Q: How does a binder grip a largely helical surface where a greasy patch of leucine and aromatic rings lies beside polar side chains and a run of glutamates? That is the problem posed by this site on a universal stress family protein from Bordetella.

Target: MLKILVPVDGSDAALRALQDAIDLAKDSRQGGELFLLNVQVPIVSGHAKRFLSQDQIDSYYKAESDEAFERALPLAQASGLTVHSDMRNGQYGDTIVGYAKEKGCTRIVMGTRGLGSVGGLLLGSVAQKVISLSPLPVTLVK

Starting nanobody: QVQLVESGGGLVQPGRSLRLSCAASGYTISKRLMAWYRQAPGKQRELVASIDSDGKTEYADSVKGRFTISRDNGKNTVYLQMNSLKPEDTAVYYCNVIFSDYWGQGTQVTVSS

Co-folded model of the target and the binder:
Amino acid sequence: MLKILVPVDGSDAALRALQDAIDLAKDSRQGGELFLLNVQVPIVSGHAKRFLSQDQIDSYYKAESDEAFERALPLAQASGLTVHSDMRNGQYGDTIVGYAKEKGCTRIVMGTRGLGSVGGLLLGSVAQKVISLSPLPVTLVK
Amino acid sequence: QVQLVESGGGLVQPGRSLRLSCAASGYTISKRLMAWYRQAPGKQRELVASIDSDGKTEYADSVKGRFTISRDNGKNTVYLQMNSLKPEDTAVYYCNVIFSDYWGQGTQVTVSS
Repeated sequence: MLKILVPVDGSDAALRALQDAIDLAKDSRQGGELFLLNVQVPIVSGHAKRFLSQDQIDSYYKAESDEAFERALPLAQASGLTVHSDMRNGQYGDTIVGYAKEKGCTRIVMGTRGLGSVGGLLLGSVAQKVISLSPLPVTLVK
Repeated sequence: QVQLVESGGGLVQPGRSLRLSCAASGYTISKRLMAWYRQAPGKQRELVASIDSDGKTEYADSVKGRFTISRDNGKNTVYLQMNSLKPEDTAVYYCNVIFSDYWGQGTQVTVSS
């Protein structure tokens, strides 16, 4: 049984990675499940954070996460595979690898770059960190 | 292209009211945390009011009970109703999507006799 973690951030690269993960799971004789994860870096300081209530901060994280899932979740659900989705606060690479371990994922499929990446870079910083930390196979999708 | 356009500012006497509008284009604000900031001459920009997607609001102590932030998601617009205006409210008022670089150009509010 494949348990494939696909980090999502609302980028086209994340969607291509998700499609690749769908194809992989559907081609597997063992079957597969999709685990979609959005990571939000915590707001740790700042005047706006002190002004806002915790409910407003939570609503902010939810809205950012909803945007990241807006295209990915329907695509995954249309596949007919079992889909799990979560949001976690934390540092991107550490949180991705930790979530994979928590859920018993068998591999990670992710884009080589995310939102706002510089076109001259071969590999984004999140992907580099995941490769460095992951005990699981990592597939990078261009 | 994302634009936030403030309007409704002007010159008013103390004790009067103004209603500011912030119309967004190229960006849907219905699920966003929105804010009004103001900047008086020689002062730093300060947060005045915020409203989240659920309609919950927060206000600076200096404006509580006098100002009301609201939103009309059908018009993709945020409002600031400013009652019982004081000379100390004189500033350029800016609309912002909180935790973003999306800012309006500002609208001047001057409270003077």

A: It has to cover the nonpolar patch while giving the polar groups suitable partners. All structures and binding effects here come from evaluating computer-modelled interfaces, not from measurement. Numbering is sequential along each chain, with no antibody scheme, and mutations always refer to the binder.

Q: What do K31R and L33G in CDR1 do, together with S50G and T57H in CDR2?

A: Predicted binding is greatly reduced. In the starting design, binder Leu33 rests against target Leu52 and Gln56, while binder Ser50 touches target Phe51 and hydrogen-bonds to Gln56. Glycines probably leave gaps there, but the variant has no reliable pose to inspect.

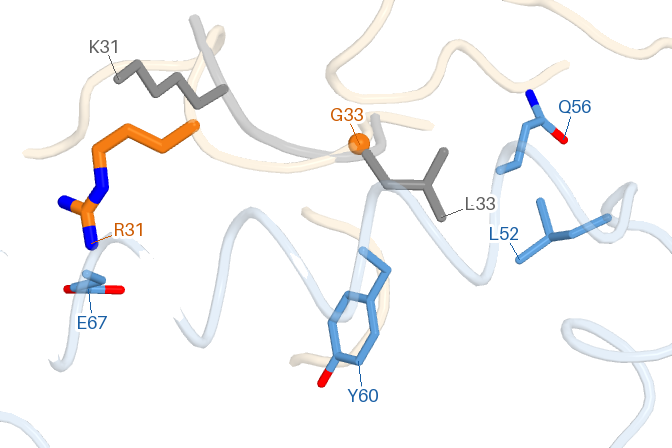
K31R and L33G overlaid on the starting pose near target Leu52, Gln56, Tyr60 and Glu67, with old side chains gray, new ones orange and target residues blue. Each close-up shows one of several predicted models, with close polar atoms joined by dashes; a bond that most other predictions lack is treated as absent in the text.

Q: What about R32E with F99I in CDR3?

A: The pair comes out far behind in the prediction. Binder Arg32 forms salt bridges with target Glu64 and Glu67, which glutamate would repel. Binder Phe99 nestles among target Ile43, Ala48, Leu52, Ile57 and Tyr60, a space isoleucine may fill poorly. With the placement uncertain, either could be responsible.

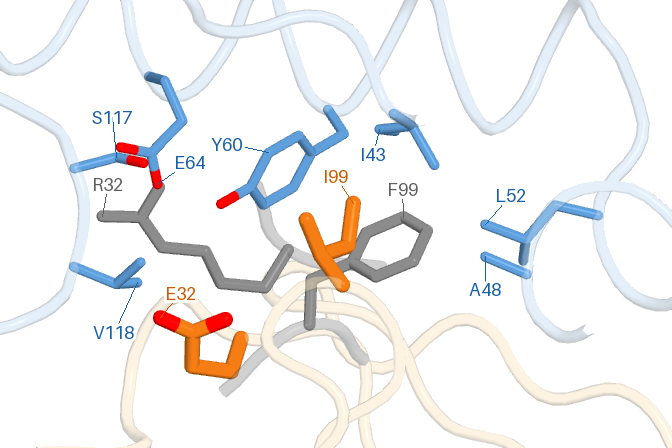
F99I and R32E with target Ile43, Leu52, Tyr60 and Glu64.

Q: And L33V, S50L, Y59I and F99D?

A: Predicted binding drops sharply, and no dependable pose emerges. Aspartate would bring charge into the nonpolar pocket that binder Phe99 occupies, and leucine lacks the hydrogen-bonding hydroxyl of binder Ser50. Both are plausible costs.

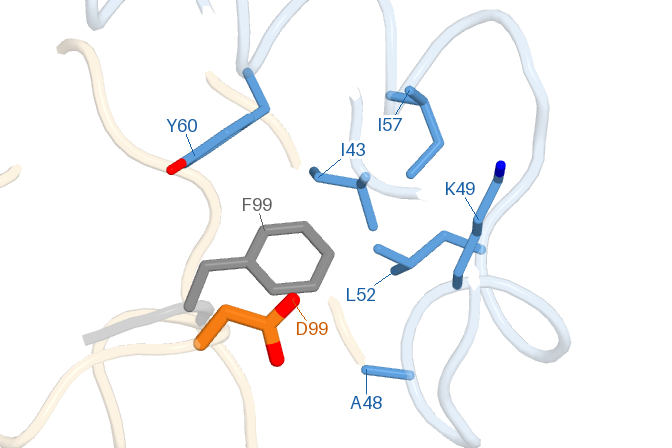
F99D overlaid on the starting pose near target Ile43, Leu52 and Tyr60.

Q: How does the variant with R32V, S50M, E58T and F99M fare?

A: It falls far behind in the prediction, without a settled pose. Methionine keeps binder position 99 nonpolar but has no ring. Valine cannot pair with the target glutamates, and threonine may not reach target Phe51 and Ser53 as binder Glu58 does.

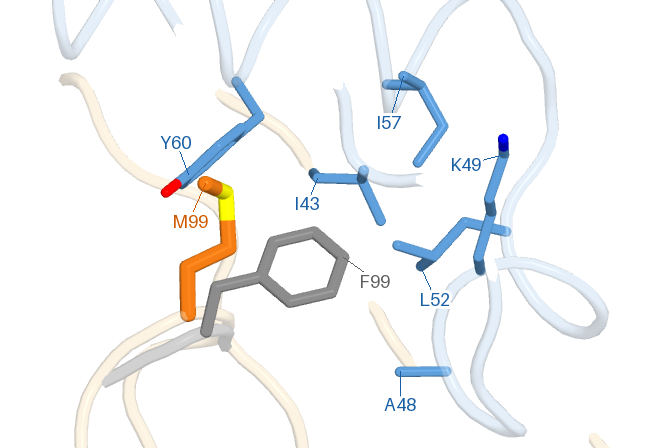
F99M overlaid on the starting pose near target Ala48, Leu52 and Tyr60.

Q: What happens with R32Y, T57I, E58D and I98L?

A: Predicted binding is much reduced. Leucine resembles binder Ile98, which touches target Leu52, and aspartate keeps the charge at binder position 58. Tyrosine, however, cannot replace the salt bridges of binder Arg32. The pose is too uncertain to confirm that explanation.

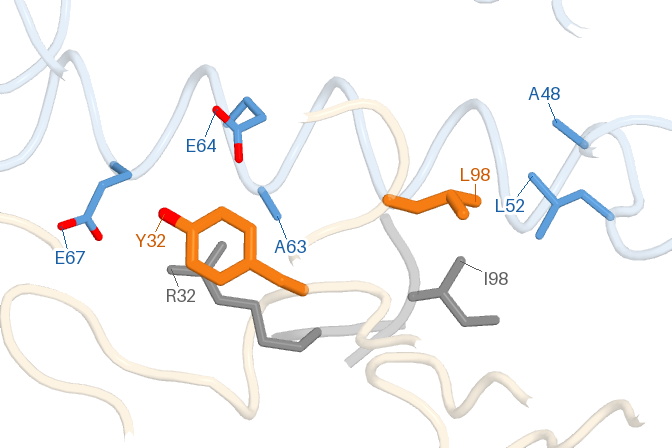
R32Y and I98L with target Leu52, Glu64 and Glu67.

Q: What does K56N do in CDR2?

A: Predicted binding is improved, and this variant becomes the current lead. Binder Lys56 has a salt bridge with target Asp55 and a backbone hydrogen bond to target Gln56. Asparagine keeps only the latter, so these contacts don't explain the gain. Exposed salt bridges can be worth little, since water competes for both charges.

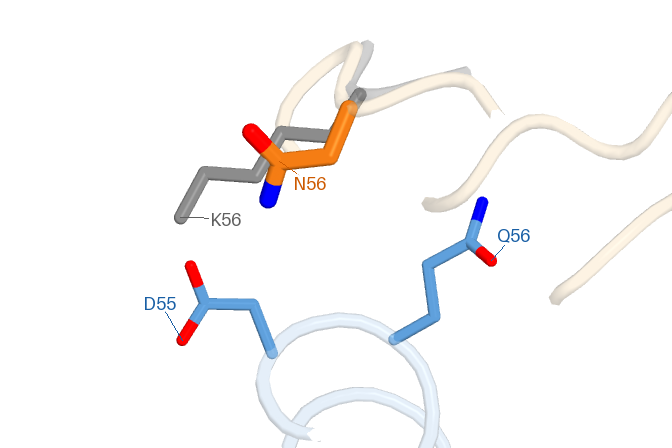
K56N with target Asp55 and Gln56.

Q: What if R32V, L33I, N56E and I98P are added?

A: The result is far behind the current lead in the prediction, with no trustworthy placement. The salt bridges of binder Arg32 are forfeited, glutamate would sit near the like charge of target Asp55, and proline may distort CDR3.

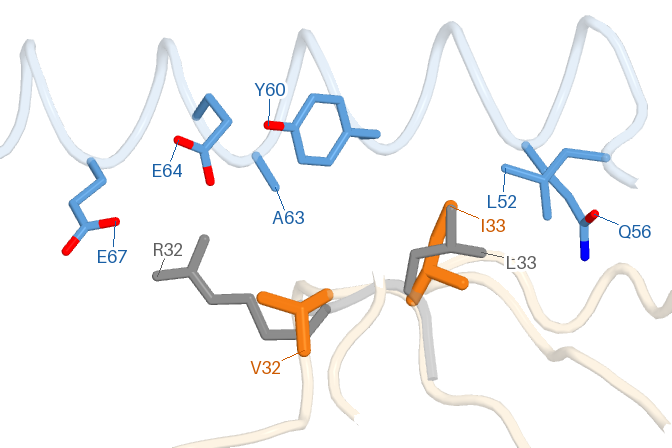
L33I and R32V overlaid on the lead's pose near target Leu52, Gln56, Glu64 and Glu67.

Q: And S50P?

A: This mutation alone greatly reduces predicted binding. In the current lead, binder Ser50 touches target Phe51 and makes both side-chain and backbone hydrogen bonds with target Gln56. Proline has no hydroxyl or backbone NH and may disturb the strand, although the pose is unresolved.

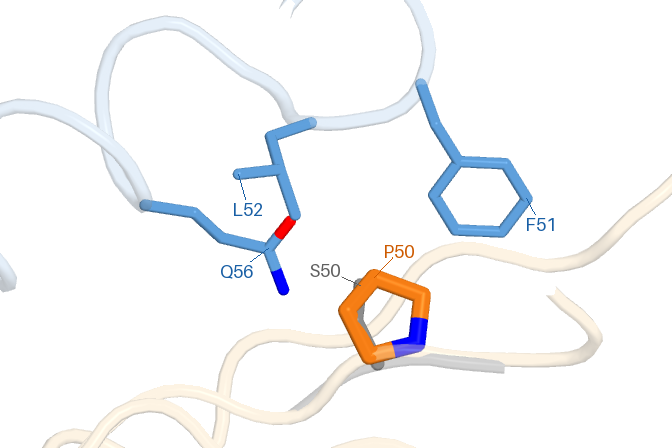
S50P overlaid on the lead's pose near target Phe51, Leu52 and Gln56.

Q: How about D52Q with F99M?

A: The prediction puts it far behind. Binder Asp52 lies against target Gln56 and Ser59, where longer glutamine may be cramped, and methionine removes the ring from the nonpolar pocket. No convincing pose distinguishes these possibilities.

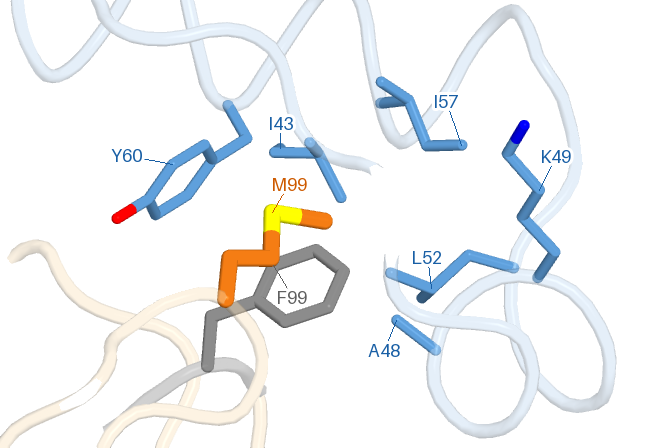
F99M with target Ile43, Ala48, Leu52 and Tyr60.

Q: What comes of R32N, D52L, S53Q and E58S?

A: Predicted binding falls steeply, leaving the pose in doubt. Asparagine gives up the charge facing the target glutamates. The hydrogen bond from binder Ser53 to target Ser59 is at risk, and serine at 58 is probably too short to cover target Phe51.

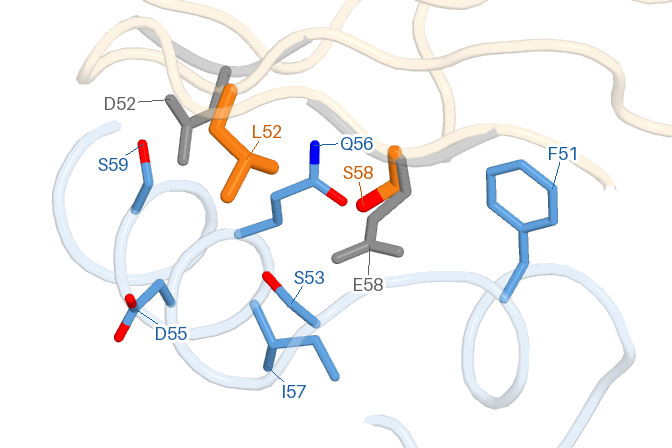
E58S and D52L overlaid on the lead's pose near target Phe51, Ser53, Gln56 and Ser59.

Q: And S50T with I98S?

A: Predicted binding is greatly reduced, and the model cannot place the binder reliably. Threonine keeps the hydroxyl but may crowd target Phe51 or Gln56. Serine would withdraw the nonpolar cover that binder Ile98 gives target Leu52.

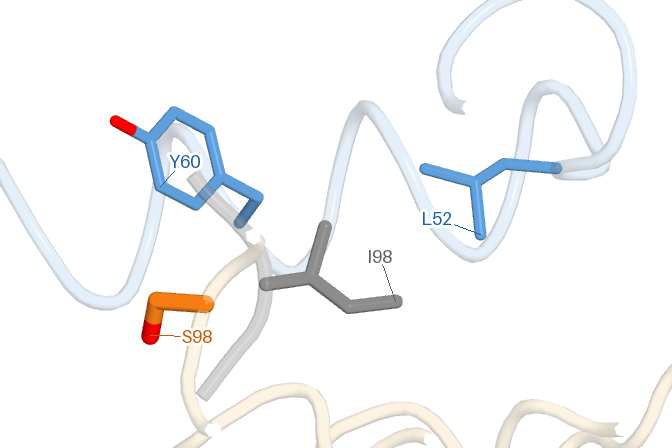
I98S overlaid on the lead's pose near target Leu52 and Tyr60.

Q: What do D54N and I98M do?

A: They come out ahead in the prediction, and both enter the current lead. Methionine keeps isoleucine's contact with target Leu52. Binder Asp54 has no steady partner, whereas asparagine grazes target Ser59, whose hydrogen bond switches from binder Ser53 to binder Asp52. Binder Glu58 also reaches target Leu52. Shedding negative charge near an acidic surface may help, but neither mutation is isolated.

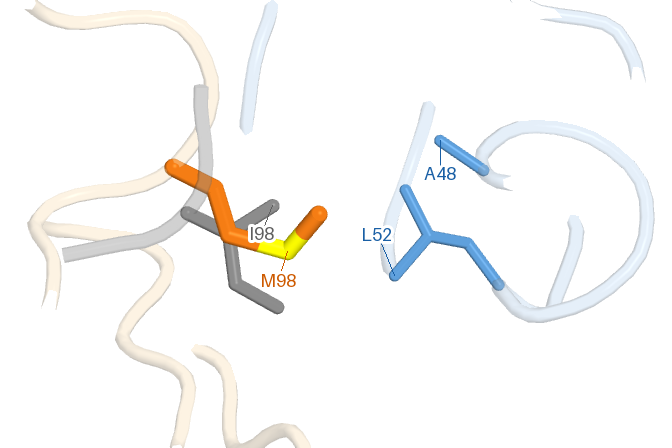
I98M with target Ala48 and Leu52.

Q: What about Y27K, R32S, S50D and T57A?

A: This variant trails badly in the prediction and has no secure pose. Serine cannot reproduce the salt bridges of binder Arg32 and is unlikely to reach the backbone of target Ala63, to which the arginine now hydrogen-bonds. Aspartate would put charge against target Phe51.

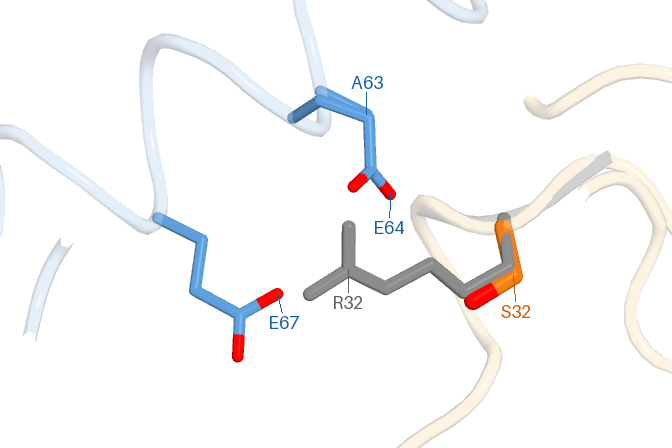
R32S overlaid on the lead's pose near target Ala63, Glu64 and Glu67.

Q: How does K31R with E58Q compare?

A: Predicted binding is essentially unchanged, so the current lead stays. Binder Lys31 only brushes target Ala63, while arginine forms a salt bridge with target Glu70. Glutamine keeps glutamate's contacts with target Phe51, Leu52, Ser53 and Gln56. Binder Asp52 loses its packing against target Ser59, perhaps offsetting any gain.

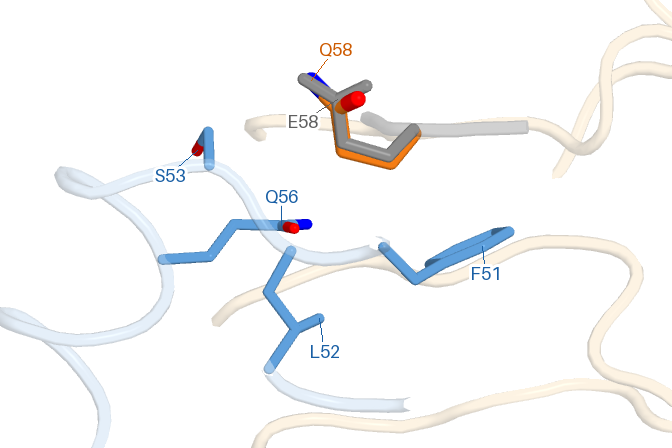
E58Q with target Phe51, Leu52, Ser53 and Gln56.

Q: And I51F with N54R?

A: Predicted binding is reduced. Phenylalanine, like isoleucine, scarcely meets target Gln56. Arginine leans more fully on target Ser59 than asparagine does, but binder Leu33 loses contact with target Gln56. The added bulk may shift the loops.

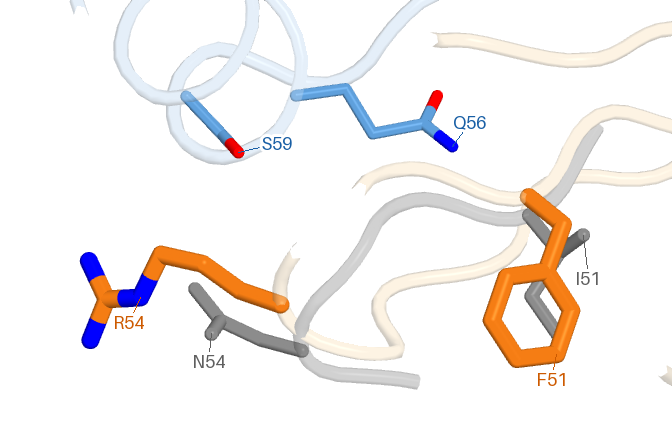
N54R and I51F with target Gln56 and Ser59.

Q: What about K31R, D52A, S53P and E58Q together?

A: Predicted binding improves, and all four join the current lead. Binder Ser53 only skims target Ser59, but proline fits against target Ser59, Tyr60 and Ala63. Alanine keeps aspartate's contact with target Gln56 and releases Ser59. Binder Asn54 now hydrogen-bonds to target Asp55 and, through a backbone bond, to Ser59, while binder Arg31 reaches target Glu70. Some packing is lost at binder Leu33, Leu47 and Gln58.

Since K31R with E58Q is neutral, D52A and S53P probably supply the gain, perhaps by seating CDR2 more snugly on the helix.

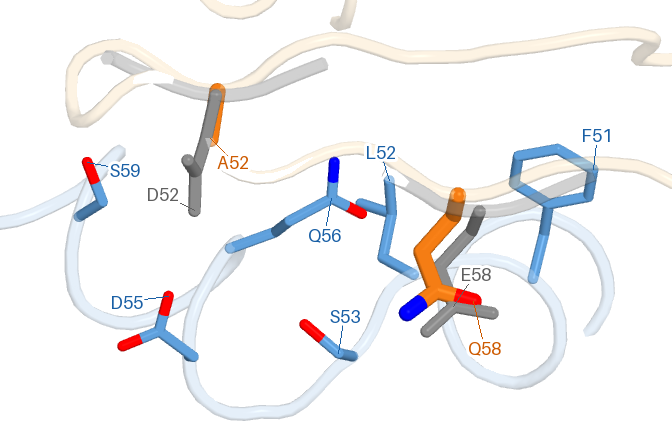
E58Q and D52A with target Phe51, Ser53, Gln56 and Ser59.

Q: What do N54H and F99I do?

A: They leave the design far behind in the prediction, its pose uncertain. Histidine may not preserve the hydrogen bonds of binder Asn54 with target Asp55 and Ser59, and isoleucine offers the nonpolar pocket less surface than binder Phe99.

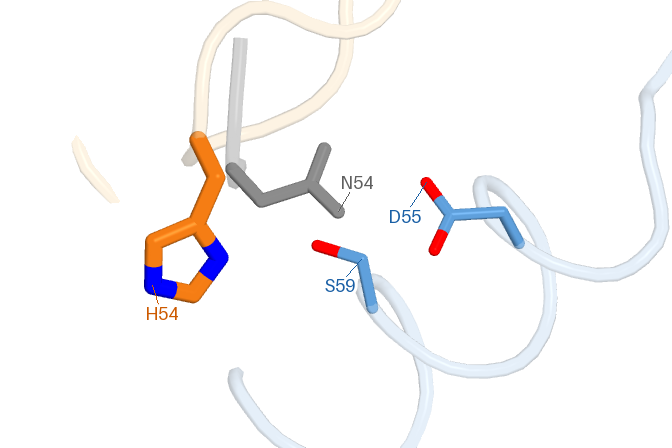
N54H overlaid on the lead's pose near target Asp55 and Ser59.

Q: And I51L, P53T, N56K and F99I?

A: Predicted binding is greatly reduced, with no credible pose. The variant sacrifices the proline against the target helix, the ring at 99 and binder Asn56, which by now hydrogen-bonds to target Asp55. Their separate costs are unknown.

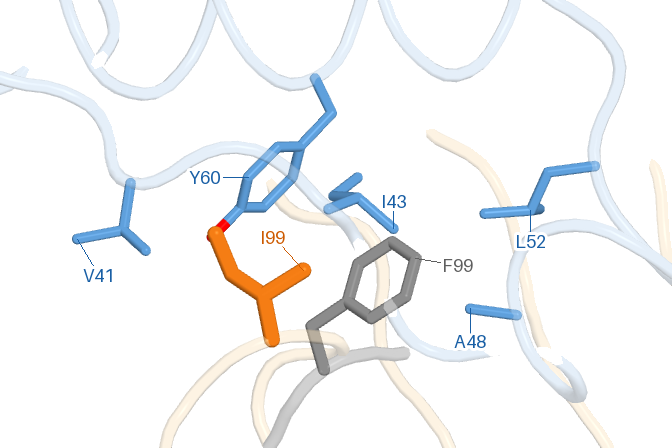
F99I with target Ile43, Ala48, Leu52 and Tyr60.

Q: Which design is best overall?

A: The one carrying K31R, D52A, S53P, D54N, K56N, E58Q and I98M. It is far ahead of the start in predicted binding, with a moderately confident interface.

Final nanobody: QVQLVESGGGLVQPGRSLRLSCAASGYTISRRLMAWYRQAPGKQRELVASIAPNGNTQYADSVKGRFTISRDNGKNTVYLQMNSLKPEDTAVYYCNVMFSDYWGQGTQVTVSS

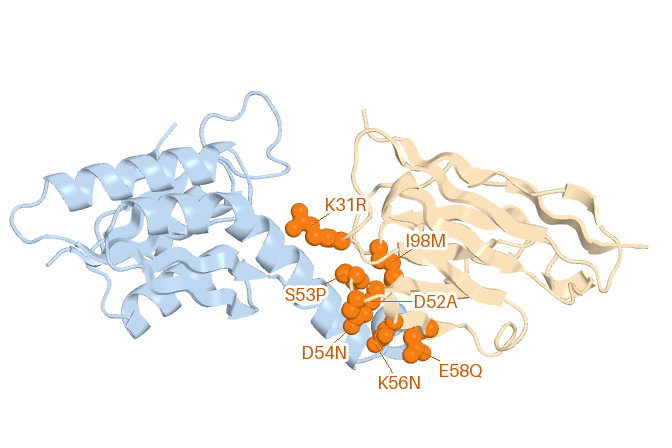
The final complex, with the target pale blue, the binder pale orange and side chains that differ from the start as orange spheres.

Q: What does this target want from a binder?

A: The predictions favor nonpolar cover for the patch around target Leu52, Phe51 and Tyr60, supplied by binder Phe99, Met98, Leu33 and framework Leu47. They favor positive charge at binder Arg32, facing target Glu64 and Glu67. Every variant replacing Arg32 or Phe99 falls far behind, though always with other mutations present. Binder Arg31 adds a salt bridge without a demonstrated benefit.

In CDR2 they favor compact, neutral side chains: Ser50 hydrogen-bonding to target Gln56, Ala52 and Pro53 against the helix, and Asn54 and Asn56 bonding to target Asp55. Binder position 58 accepts glutamate or glutamine. The clearest thing to avoid is proline at binder position 50. More tentatively, the predictions disfavor extra bulk at 50 to 52, charge in the nonpolar pocket and acids facing the target's acidic residues.